Q: The target is an HD domain-containing protein from Heliobacteriaceae: MQLHADQERKLSKNEMLYCSERRRPYVGHLLAVASMLIECGRPEEEVIAALLHDAVEDQGGRAMAEKIASLFGQDVRDLVLECSDADDTPKPPWLERKQKYLAHLEEASTGALYVSLADKIHNGRSLLHDIERYGEEVWSRFHATKEQTLWYYDEFSKVIRRRLPDEVLVREVTQIVKELHRISSLK

The starting antibody Fv, numbered sequentially along each chain, is: VH: QVQLVQSGAEVKKPGSSVKVSCKASGGIFIIHAFSWVRQAPGQGLEWMGGIIVEDGTTNYAQKFQGRVTITADESTSTAYMELSSLRSEDTAVYYCARLKSYGESGYSLDEYYPDIWGQGTTVTVSS VL: QSALTQPASVSASPGQSITISCTGTSSDIGYYGYVSWYQQHPGKAPKLLIFDYDQRASGVSHRFSGSKSGNTASLTISGLQAEDEADYYCASSSSSTPIVFGTGTKVTVL

A model of the two together, with the target as the first chain:
Amino acid sequence: MQLHADQERKLSKNEMLYCSERRRPYVGHLLAVASMLIECGRPEEEVIAALLHDAVEDQGGRAMAEKIASLFGQDVRDLVLECSDADDTPKPPWLERKQKYLAHLEEASTGALYVSLADKIHNGRSLLHDIERYGEEVWSRFHATKEQTLWYYDEFSKVIRRRLPDEVLVREVTQIVKELHRISSLK
Amino acid sequence: QVQLVQSGAEVKKPGSSVKVSCKASGGIFIIHAFSWVRQAPGQGLEWMGGIIVEDGTTNYAQKFQGRVTITADESTSTAYMELSSLRSEDTAVYYCARLKSYGESGYSLDEYYPDIWGQGTTVTVSS
Amino acid sequence: QSALTQPASVSASPGQSITISCTGTSSDIGYYGYVSWYQQHPGKAPKLLIFDYDQRASGVSHRFSGSKSGNTASLTISGLQAEDEADYYCASSSSSTPIVFGTGTKVTVL
């Protein structure tokens, strides 16, 4: 009872911070990623990891990873760490980080591949939506160039097609990559 | 080609509040993030906080937590910083700056750096 | 949050090169952050020179370069000119700490 109450309180606080004070709440991203895993019949640990997948990168590094282990178990913590693209200090340059992440995906667990796939699908949909809505200025939000981002999505899609060749969601990321190239060639 | 133009200099009494504006032009305001940075006379740059306009998320330096409020008005393409309970040590030039993301999502949890700065607003707190 | 450590001042003659260090302390964002560099002339707003440790901002002279080694970032100004006399700041950003500026370095051209 008390452990469940503490877990509910922590999750509710995070959901409140993302939902009640935001125009485009980050929790919407987390729920979309988790939902794709539920629809694919993935085990509970992967769904929990999807809800937490950016916490190490975004909310405290190694200290956050240890909190996740204490609250949800080491399997969830390990899966969240597998989904991270870097944990080096100081952070390496963008290209090196993405190359390391892509190399990691070639050997990642099936659970990490699903979380990563769902994450990239949602990020890709969001980027497509923003470019359609606001045009080329969306690229100026990021330090990575349009060409670097397209390269990253291309390489991600190649890896995921090799590692999950029978997964229907892989068709969706493939379509997103095609659309990113198409809309990026228009002005 | 985003340009940031800030409101004019202000003279304030201790215990009052100040609200500085930062109007963005030459771009699409809602897709960007902004920070406020101050510089006391003869001192270095001090980050105060920032805002992601589209999702409304703010983050404040602990030193200013409880005294600073950062907001954005999409209809006028203007960011605001309000500092309350002013003291003489709050005398400084206050800068707004547009942030650029080191990440790939543009959500509030990316890492950011200032790339375009406003001209600064001098706030003087004296009795 | 602790500031990043920079030397208080550096001076050199025109045509020489200088290097400004920027070091994180044991409990700050230097271990986990990205680094950018800013030039500030008296009475003016800061100007971005370098981001992501070594990437030059658009329109910035190739005389400015950045590098990193361990938890120390460095800004090098080669071929020093009179207009380089200014204050220089590093800044870092990490997932745990949004933005922290260095203590600043006054560059004097002799």

A: All structures and outcomes here are computed predictions, untested by experiment.

Q: Which direction does binding move with VH Asp55Tyr, VH Gly103Glu and VL Ile29Phe?

A: Nowhere; it is predicted to stay about flat. Tyr55 in CDR-H2 settles against target Arg24, Glu103 in CDR-H3 forms salt bridges with target Arg97 and Lys98, and Phe29 in CDR-L1 reaches target Pro90. Lost backbone hydrogen bonds from VH Ser101 and Tyr102 to target His143 may offset these gains. The starting design remains the incumbent.

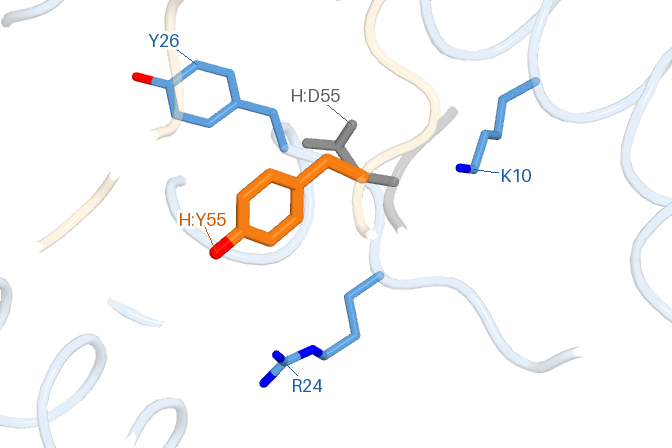
VH Asp55Tyr near target Arg24 and Tyr26, with the old binder overlaid on the new pose, the old side chain gray, the new one orange and target residues blue. Throughout, dashed lines are the polar contacts of just the one model drawn; the text follows the consensus of the predictions, so the two can differ.

Q: Is binding preserved, improved or reduced following VH Gly56Ser and VL Tyr53His?

A: Preserved, in the prediction. Ser56 finds no steady partner. His53 in CDR-L2 rests on target Pro93, where tyrosine only grazed target Lys91, but VH Glu54 loses its salt bridge to target Arg141. Neither replacement is kept.

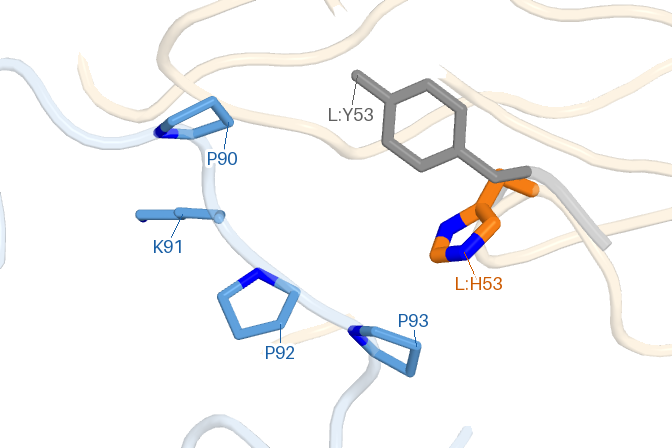
VL Tyr53His beside target Lys91 and Pro93.

Q: What consequence do VH Tyr107Phe and Leu109Tyr have for binding?

A: Essentially none is predicted, so the incumbent stays. Both original CDR-H3 residues lie against target Tyr26. Phe107, lacking the hydroxyl, leaves that ring, while Tyr109 keeps it but gives up leucine's contact with target Asp58. A new hydrogen bond from VH Glu54 to target Tyr134 may compensate.

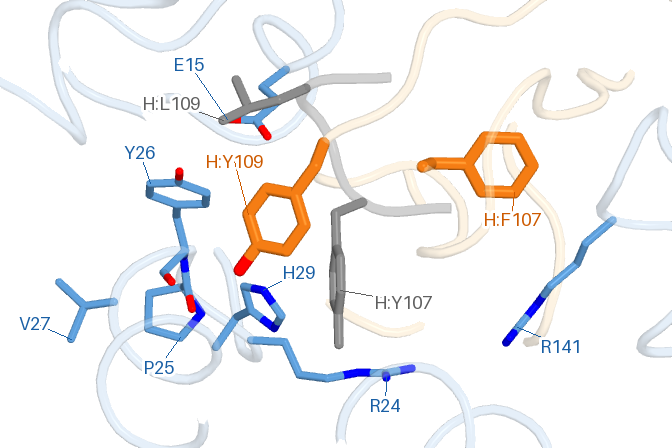
VH Leu109Tyr and Tyr107Phe with target Tyr26, His29 and Arg141.

Q: Which way does binding move with VH Ser101Leu, VH Gly106Tyr and VL Phe51Tyr?

A: Downward, by prediction, and the mutant is dropped. Leu101 keeps serine's backbone bonds to target Arg141 and His143, Tyr106 presses against target Arg141 and Phe142, and framework Tyr51 still meets His143. VH Leu109 leaves target Tyr26, but the contacts do not clearly explain the decline. Added bulk may strain CDR-H3.

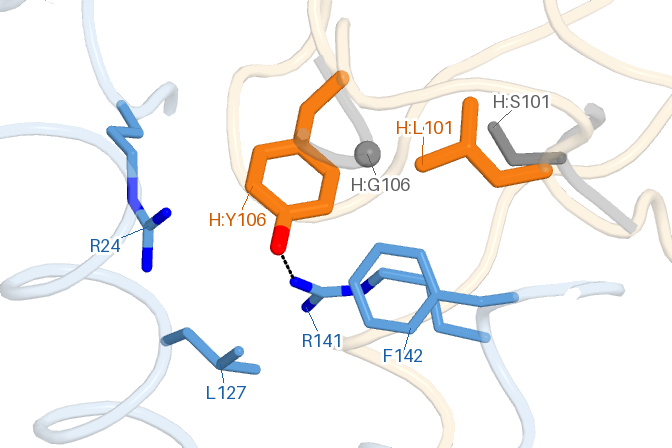
VH Ser101Leu and Gly106Tyr near target Arg141 and Phe142.

Q: Do VH Tyr102His, VL Tyr31Gln and VL Tyr53Val preserve, improve or reduce binding?

A: They reduce predicted binding and are set aside. His102 still lies against target His143 and hydrogen-bonds to it. Gln31, like the tyrosine, only brushes target Pro90, and Val53 has no steady contact. VH Glu54 loses its salt bridge to target Arg24, a possible cost that cannot be assigned to one replacement.

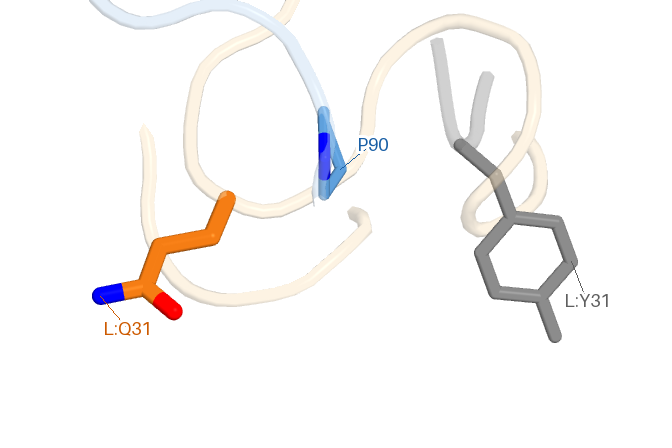
VL Tyr31Gln near target Pro90, with the old binder overlaid on the new pose.

Q: What do VH Thr57Glu and Glu104Tyr do to binding?

A: Predicted binding weakens, so the incumbent stands. Glu57 hardly reaches target Glu15. Glu104 paired with target Lys98 and Lys120, whereas neutral Tyr104 cannot form salt bridges and only skims target Arg24 and Phe142. This suggests the lysines favor an acidic partner, although VH Glu54 also loses target Arg141.

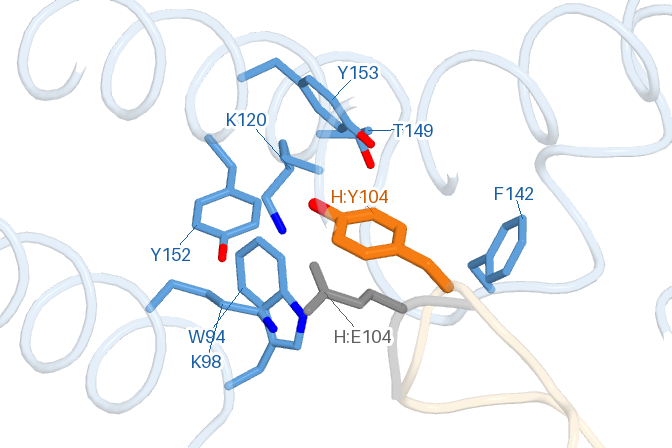
VH Glu104Tyr with target Lys98, Lys120 and Phe142.

Q: Where does binding go with VH Ser105Gly and VL Tyr53Val?

A: Downward in the model; neither is kept. Gly105 gains a backbone hydrogen bond to target Arg24, while Val53 again lacks a partner. Hydrogen bonds from VH Ser101 to target His143 and VL Tyr34 to target Arg97 disappear, and VH Asp110 approaches the like-charged target Asp58. Glycine may loosen CDR-H3, but it is not tested alone.

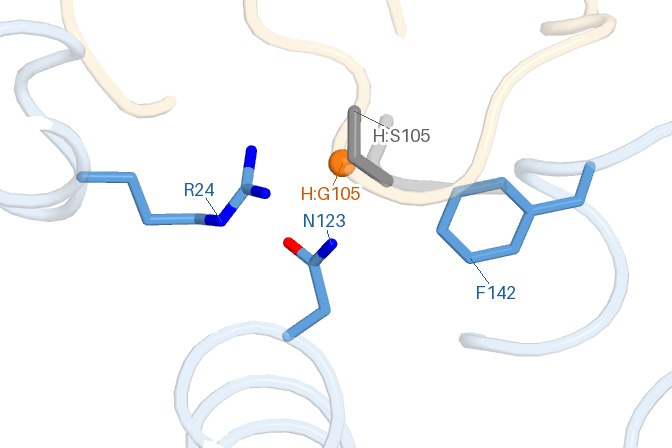
VH Ser105Gly near target Arg24, Asn123 and Phe142.

Q: Is binding preserved, improved or reduced following VH Asp55Tyr, VH Ser105Ile and VL Tyr31Gly?

A: Reduced, as predicted, and the incumbent holds. Ile105 lies against target Asn123, which serine only grazed, while Tyr55 and Gly31 make glancing contacts. VH Tyr102 loses its backbone bond to target His143. Both mutants at VH 105 fare worse, hinting that small, polar serine suits the spot, though each carries other changes.

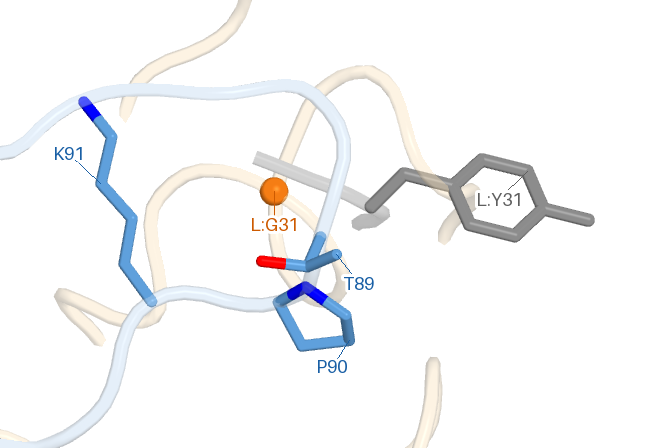
VL Tyr31Gly beside target Thr89, Pro90 and Lys91.

Q: What consequence do VH Asp55Leu and Tyr107Ala have?

A: Binding is expected to become weaker, so both are discarded. Leu55 scarcely meets target Arg24. Ala107 still touches target Tyr26, but a methyl group offers far less surface than a ring. VH Ser101 and Tyr102 also lose backbone bonds to target His143, so the missing ring may have helped seat CDR-H3.

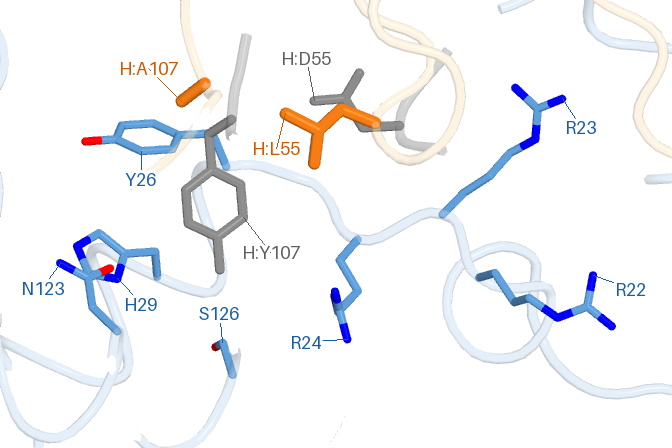
VH Asp55Leu and Tyr107Ala with target Arg24, Tyr26 and His29.

Q: Which direction does binding move with VH Phe34Tyr and Asp55Tyr?

A: Upward, in the prediction, making this mutant the incumbent. Neither ring makes steady contact at position 34 in CDR-H1, and Tyr55 merely brushes target Pro25, so any benefit looks indirect. The backbone bond of VH Tyr102 switches from target His143 to Trp94, and VL Tyr53 bonds to the backbone of target Lys91. VH Leu109 leaves target Tyr26 here too, so that contact seems dispensable.

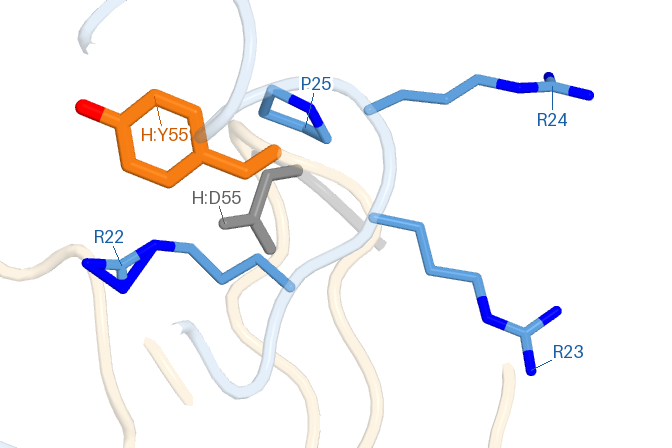
VH Asp55Tyr near target Arg24 and Pro25.

Q: Is binding preserved, improved or reduced by VH Tyr102Asn and VL Tyr31Ile?

A: Preserved, according to the model, and the incumbent stays. Asn102 remains against target His143, hydrogen-bonds to it, and moves its backbone bond from target Trp94 to Arg97. Ile31 keeps target Pro90 but lets go of Thr89. Neither position appears to require a ring.

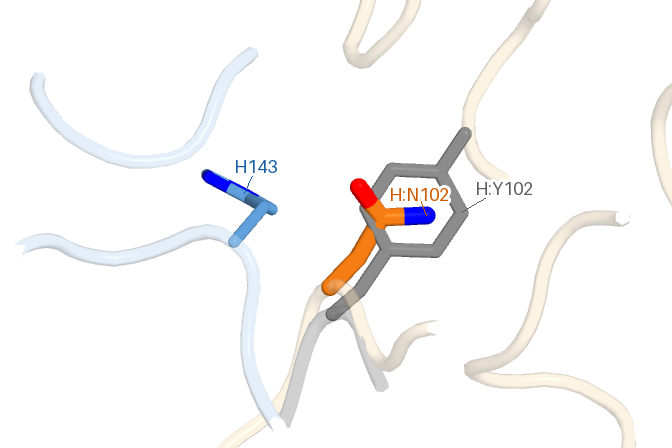
VH Tyr102Asn beside target His143.

Q: What happens to binding with VH Ile31Trp, VH Arg98Ser and VL Asp52Phe?

A: It is predicted to become far weaker, and the mutant is rejected. No reliable pose emerges, so only the old contacts offer clues. Ile31 fitted against target Tyr134, Glu137 and Val138, where tryptophan may be too large. Arg98 lay near target Glu137, and Asp52 met target Pro93 and bonded to the backbone of Trp94. Crowding, lost charges or both could be responsible.

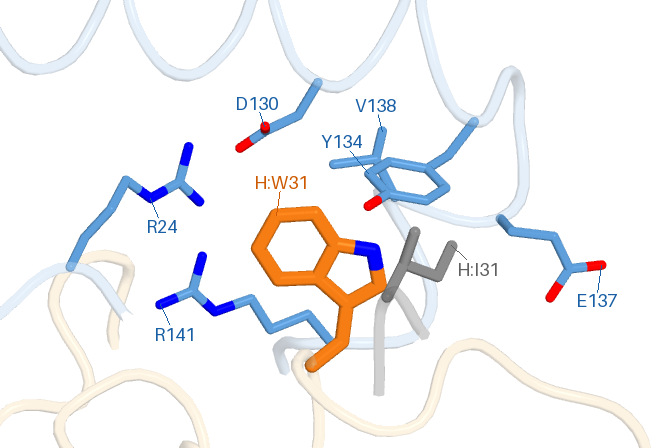
VH Ile31Trp with target Tyr134, Glu137 and Val138.

Q: Which way does binding move with VH Tyr55Asp and Gly106Ala?

A: Nowhere much, by prediction, so the incumbent keeps Tyr55 and Gly106. The restored Asp55 has no steady partner, and Ala106 only skims target Asp130, Arg141 and Phe142. The VH Tyr102 backbone returns from target Trp94 to His143. This hints that VH Tyr34 matters more than Tyr55 to the earlier gain, though Ala106 clouds the comparison.

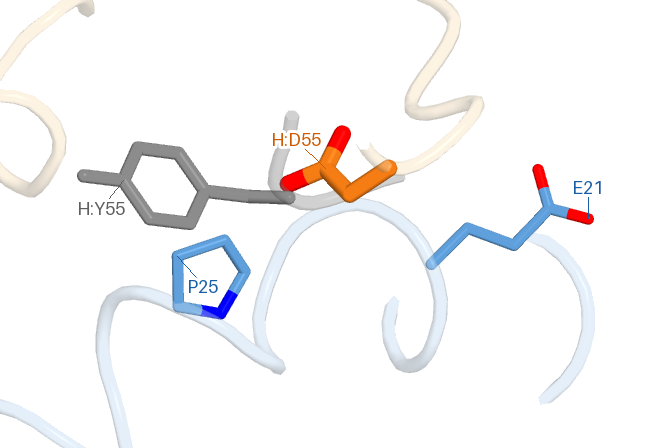
VH Tyr55Asp near target Glu21 and Pro25.

Q: Do VH Ser101Glu and VL Tyr34Glu preserve, improve or reduce binding?

A: They reduce it in the model and are dropped. Glu101 retains the backbone bonds to target Arg141 and His143. VL Tyr34 covered the target from Lys91 through Trp94 and hydrogen-bonded to Arg97; glutamate loses all of that, and the pose shifts. The missing ring is the likelier cause, since a carboxylate is a poor match for proline and tryptophan surfaces.

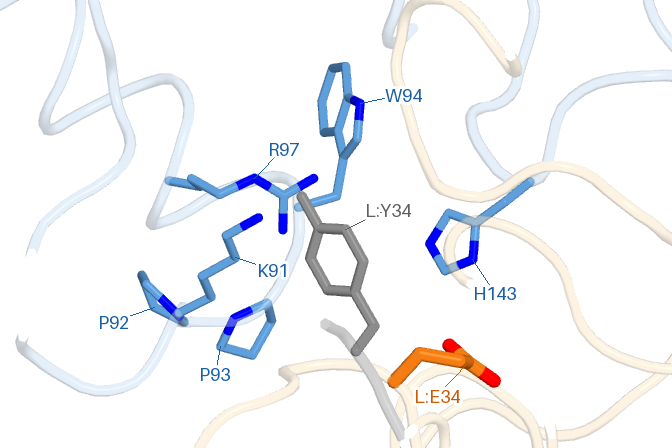
VL Tyr34Glu with target Lys91, Pro92, Pro93, Trp94 and Arg97.

Q: What consequence do VH Gly103Glu and VL Tyr32Ser have for binding?

A: Predicted binding becomes stronger, and this mutant is the new incumbent. Where glycine only brushed target Phe142, Glu103 forms salt bridges with target Arg97 and Lys98. Ser32 replaces a glancing contact with a backbone-to-backbone bond to target Lys91, perhaps because the smaller residue lets CDR-L1 approach. VH Tyr107 also bonds to target Asn123. Glu103 made the same bridges in the first mutant without a net gain, so context seems to matter.

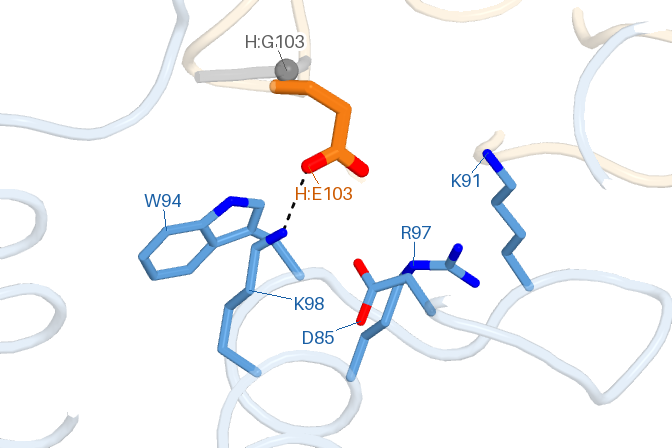
VH Gly103Glu with target Arg97 and Lys98.

Q: Which direction does binding move with VL Ile29Phe, Tyr31Gly and Tyr53Val?

A: Upward, as modelled, and all are kept. Phe29 lies against target Thr89 and Pro90, which isoleucine did not steadily reach. Gly31 gives up Pro90, and Val53 surrenders tyrosine's hold on target Lys91 and Pro93, but the VL Gly33 backbone now pairs with that of Lys91. Removing the tyrosines may let CDR-L1 lie closer to this target loop. Each replacement appeared earlier in a flat or weaker mutant, so none earns the credit alone.

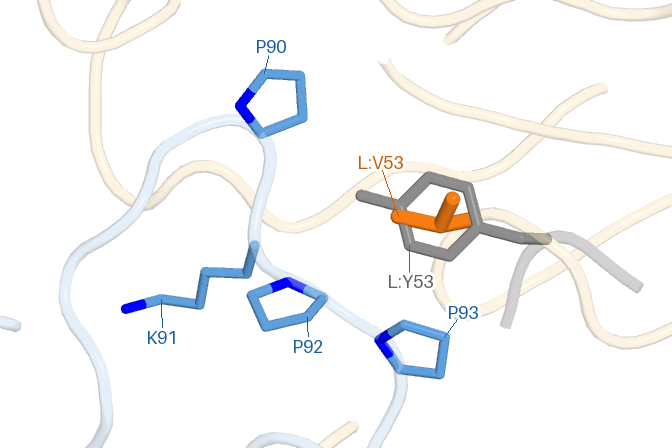
VL Tyr53Val beside target Lys91 and Pro93.

Q: Which design is best overall?

A: This last incumbent, predicted to bind far better than the start, with a confidently modelled interface. It carries VH Phe34Tyr, Asp55Tyr and Gly103Glu, plus VL Ile29Phe, Tyr31Gly, Tyr32Ser and Tyr53Val: VH: QVQLVQSGAEVKKPGSSVKVSCKASGGIFIIHAYSWVRQAPGQGLEWMGGIIVEYGTTNYAQKFQGRVTITADESTSTAYMELSSLRSEDTAVYYCARLKSYEESGYSLDEYYPDIWGQGTTVTVSS VL: QSALTQPASVSASPGQSITISCTGTSSDFGGSGYVSWYQQHPGKAPKLLIFDVDQRASGVSHRFSGSKSGNTASLTISGLQAEDEADYYCASSSSSTPIVFGTGTKVTVL

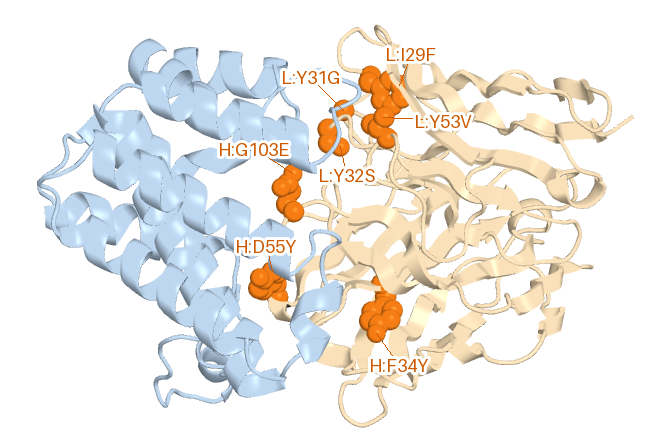
The final complex, with the target pale blue, the binder pale orange and side chains that differ from the start as orange spheres.

Q: What does this target want from a binder?

A: The predictions favor acids facing its basic residues: VH Glu103 and VL Asp52 around target Arg97, with Glu103 also reaching Lys98, and VH Glu54 at target Arg24 and Arg141. Target Glu137 takes the opposite charge from VH Arg98.

They favor aliphatic VH Ile28, Ile30 and Ile31 around target Tyr134, and the ring of VH Tyr107 at target Tyr26 and His29. Along target Thr89 to Lys91, they favor aromatic VL Phe29 and Tyr34 with small residues at VL 31 to 33, where the main chain can hydrogen-bond. VH Ser101 likewise holds target Arg141 and His143 through its backbone, so a larger side chain brings no evident benefit.

The predictions argue against removing the VL Tyr34 or VH Tyr107 ring, replacing VH Glu104 or Ser105, adding large residues at VH 101 and 106, and combining a bulkier VH 31 with loss of the VH Arg98 and VL Asp52 charges. Each warning comes from replacements made together, so the individual blame remains an inference.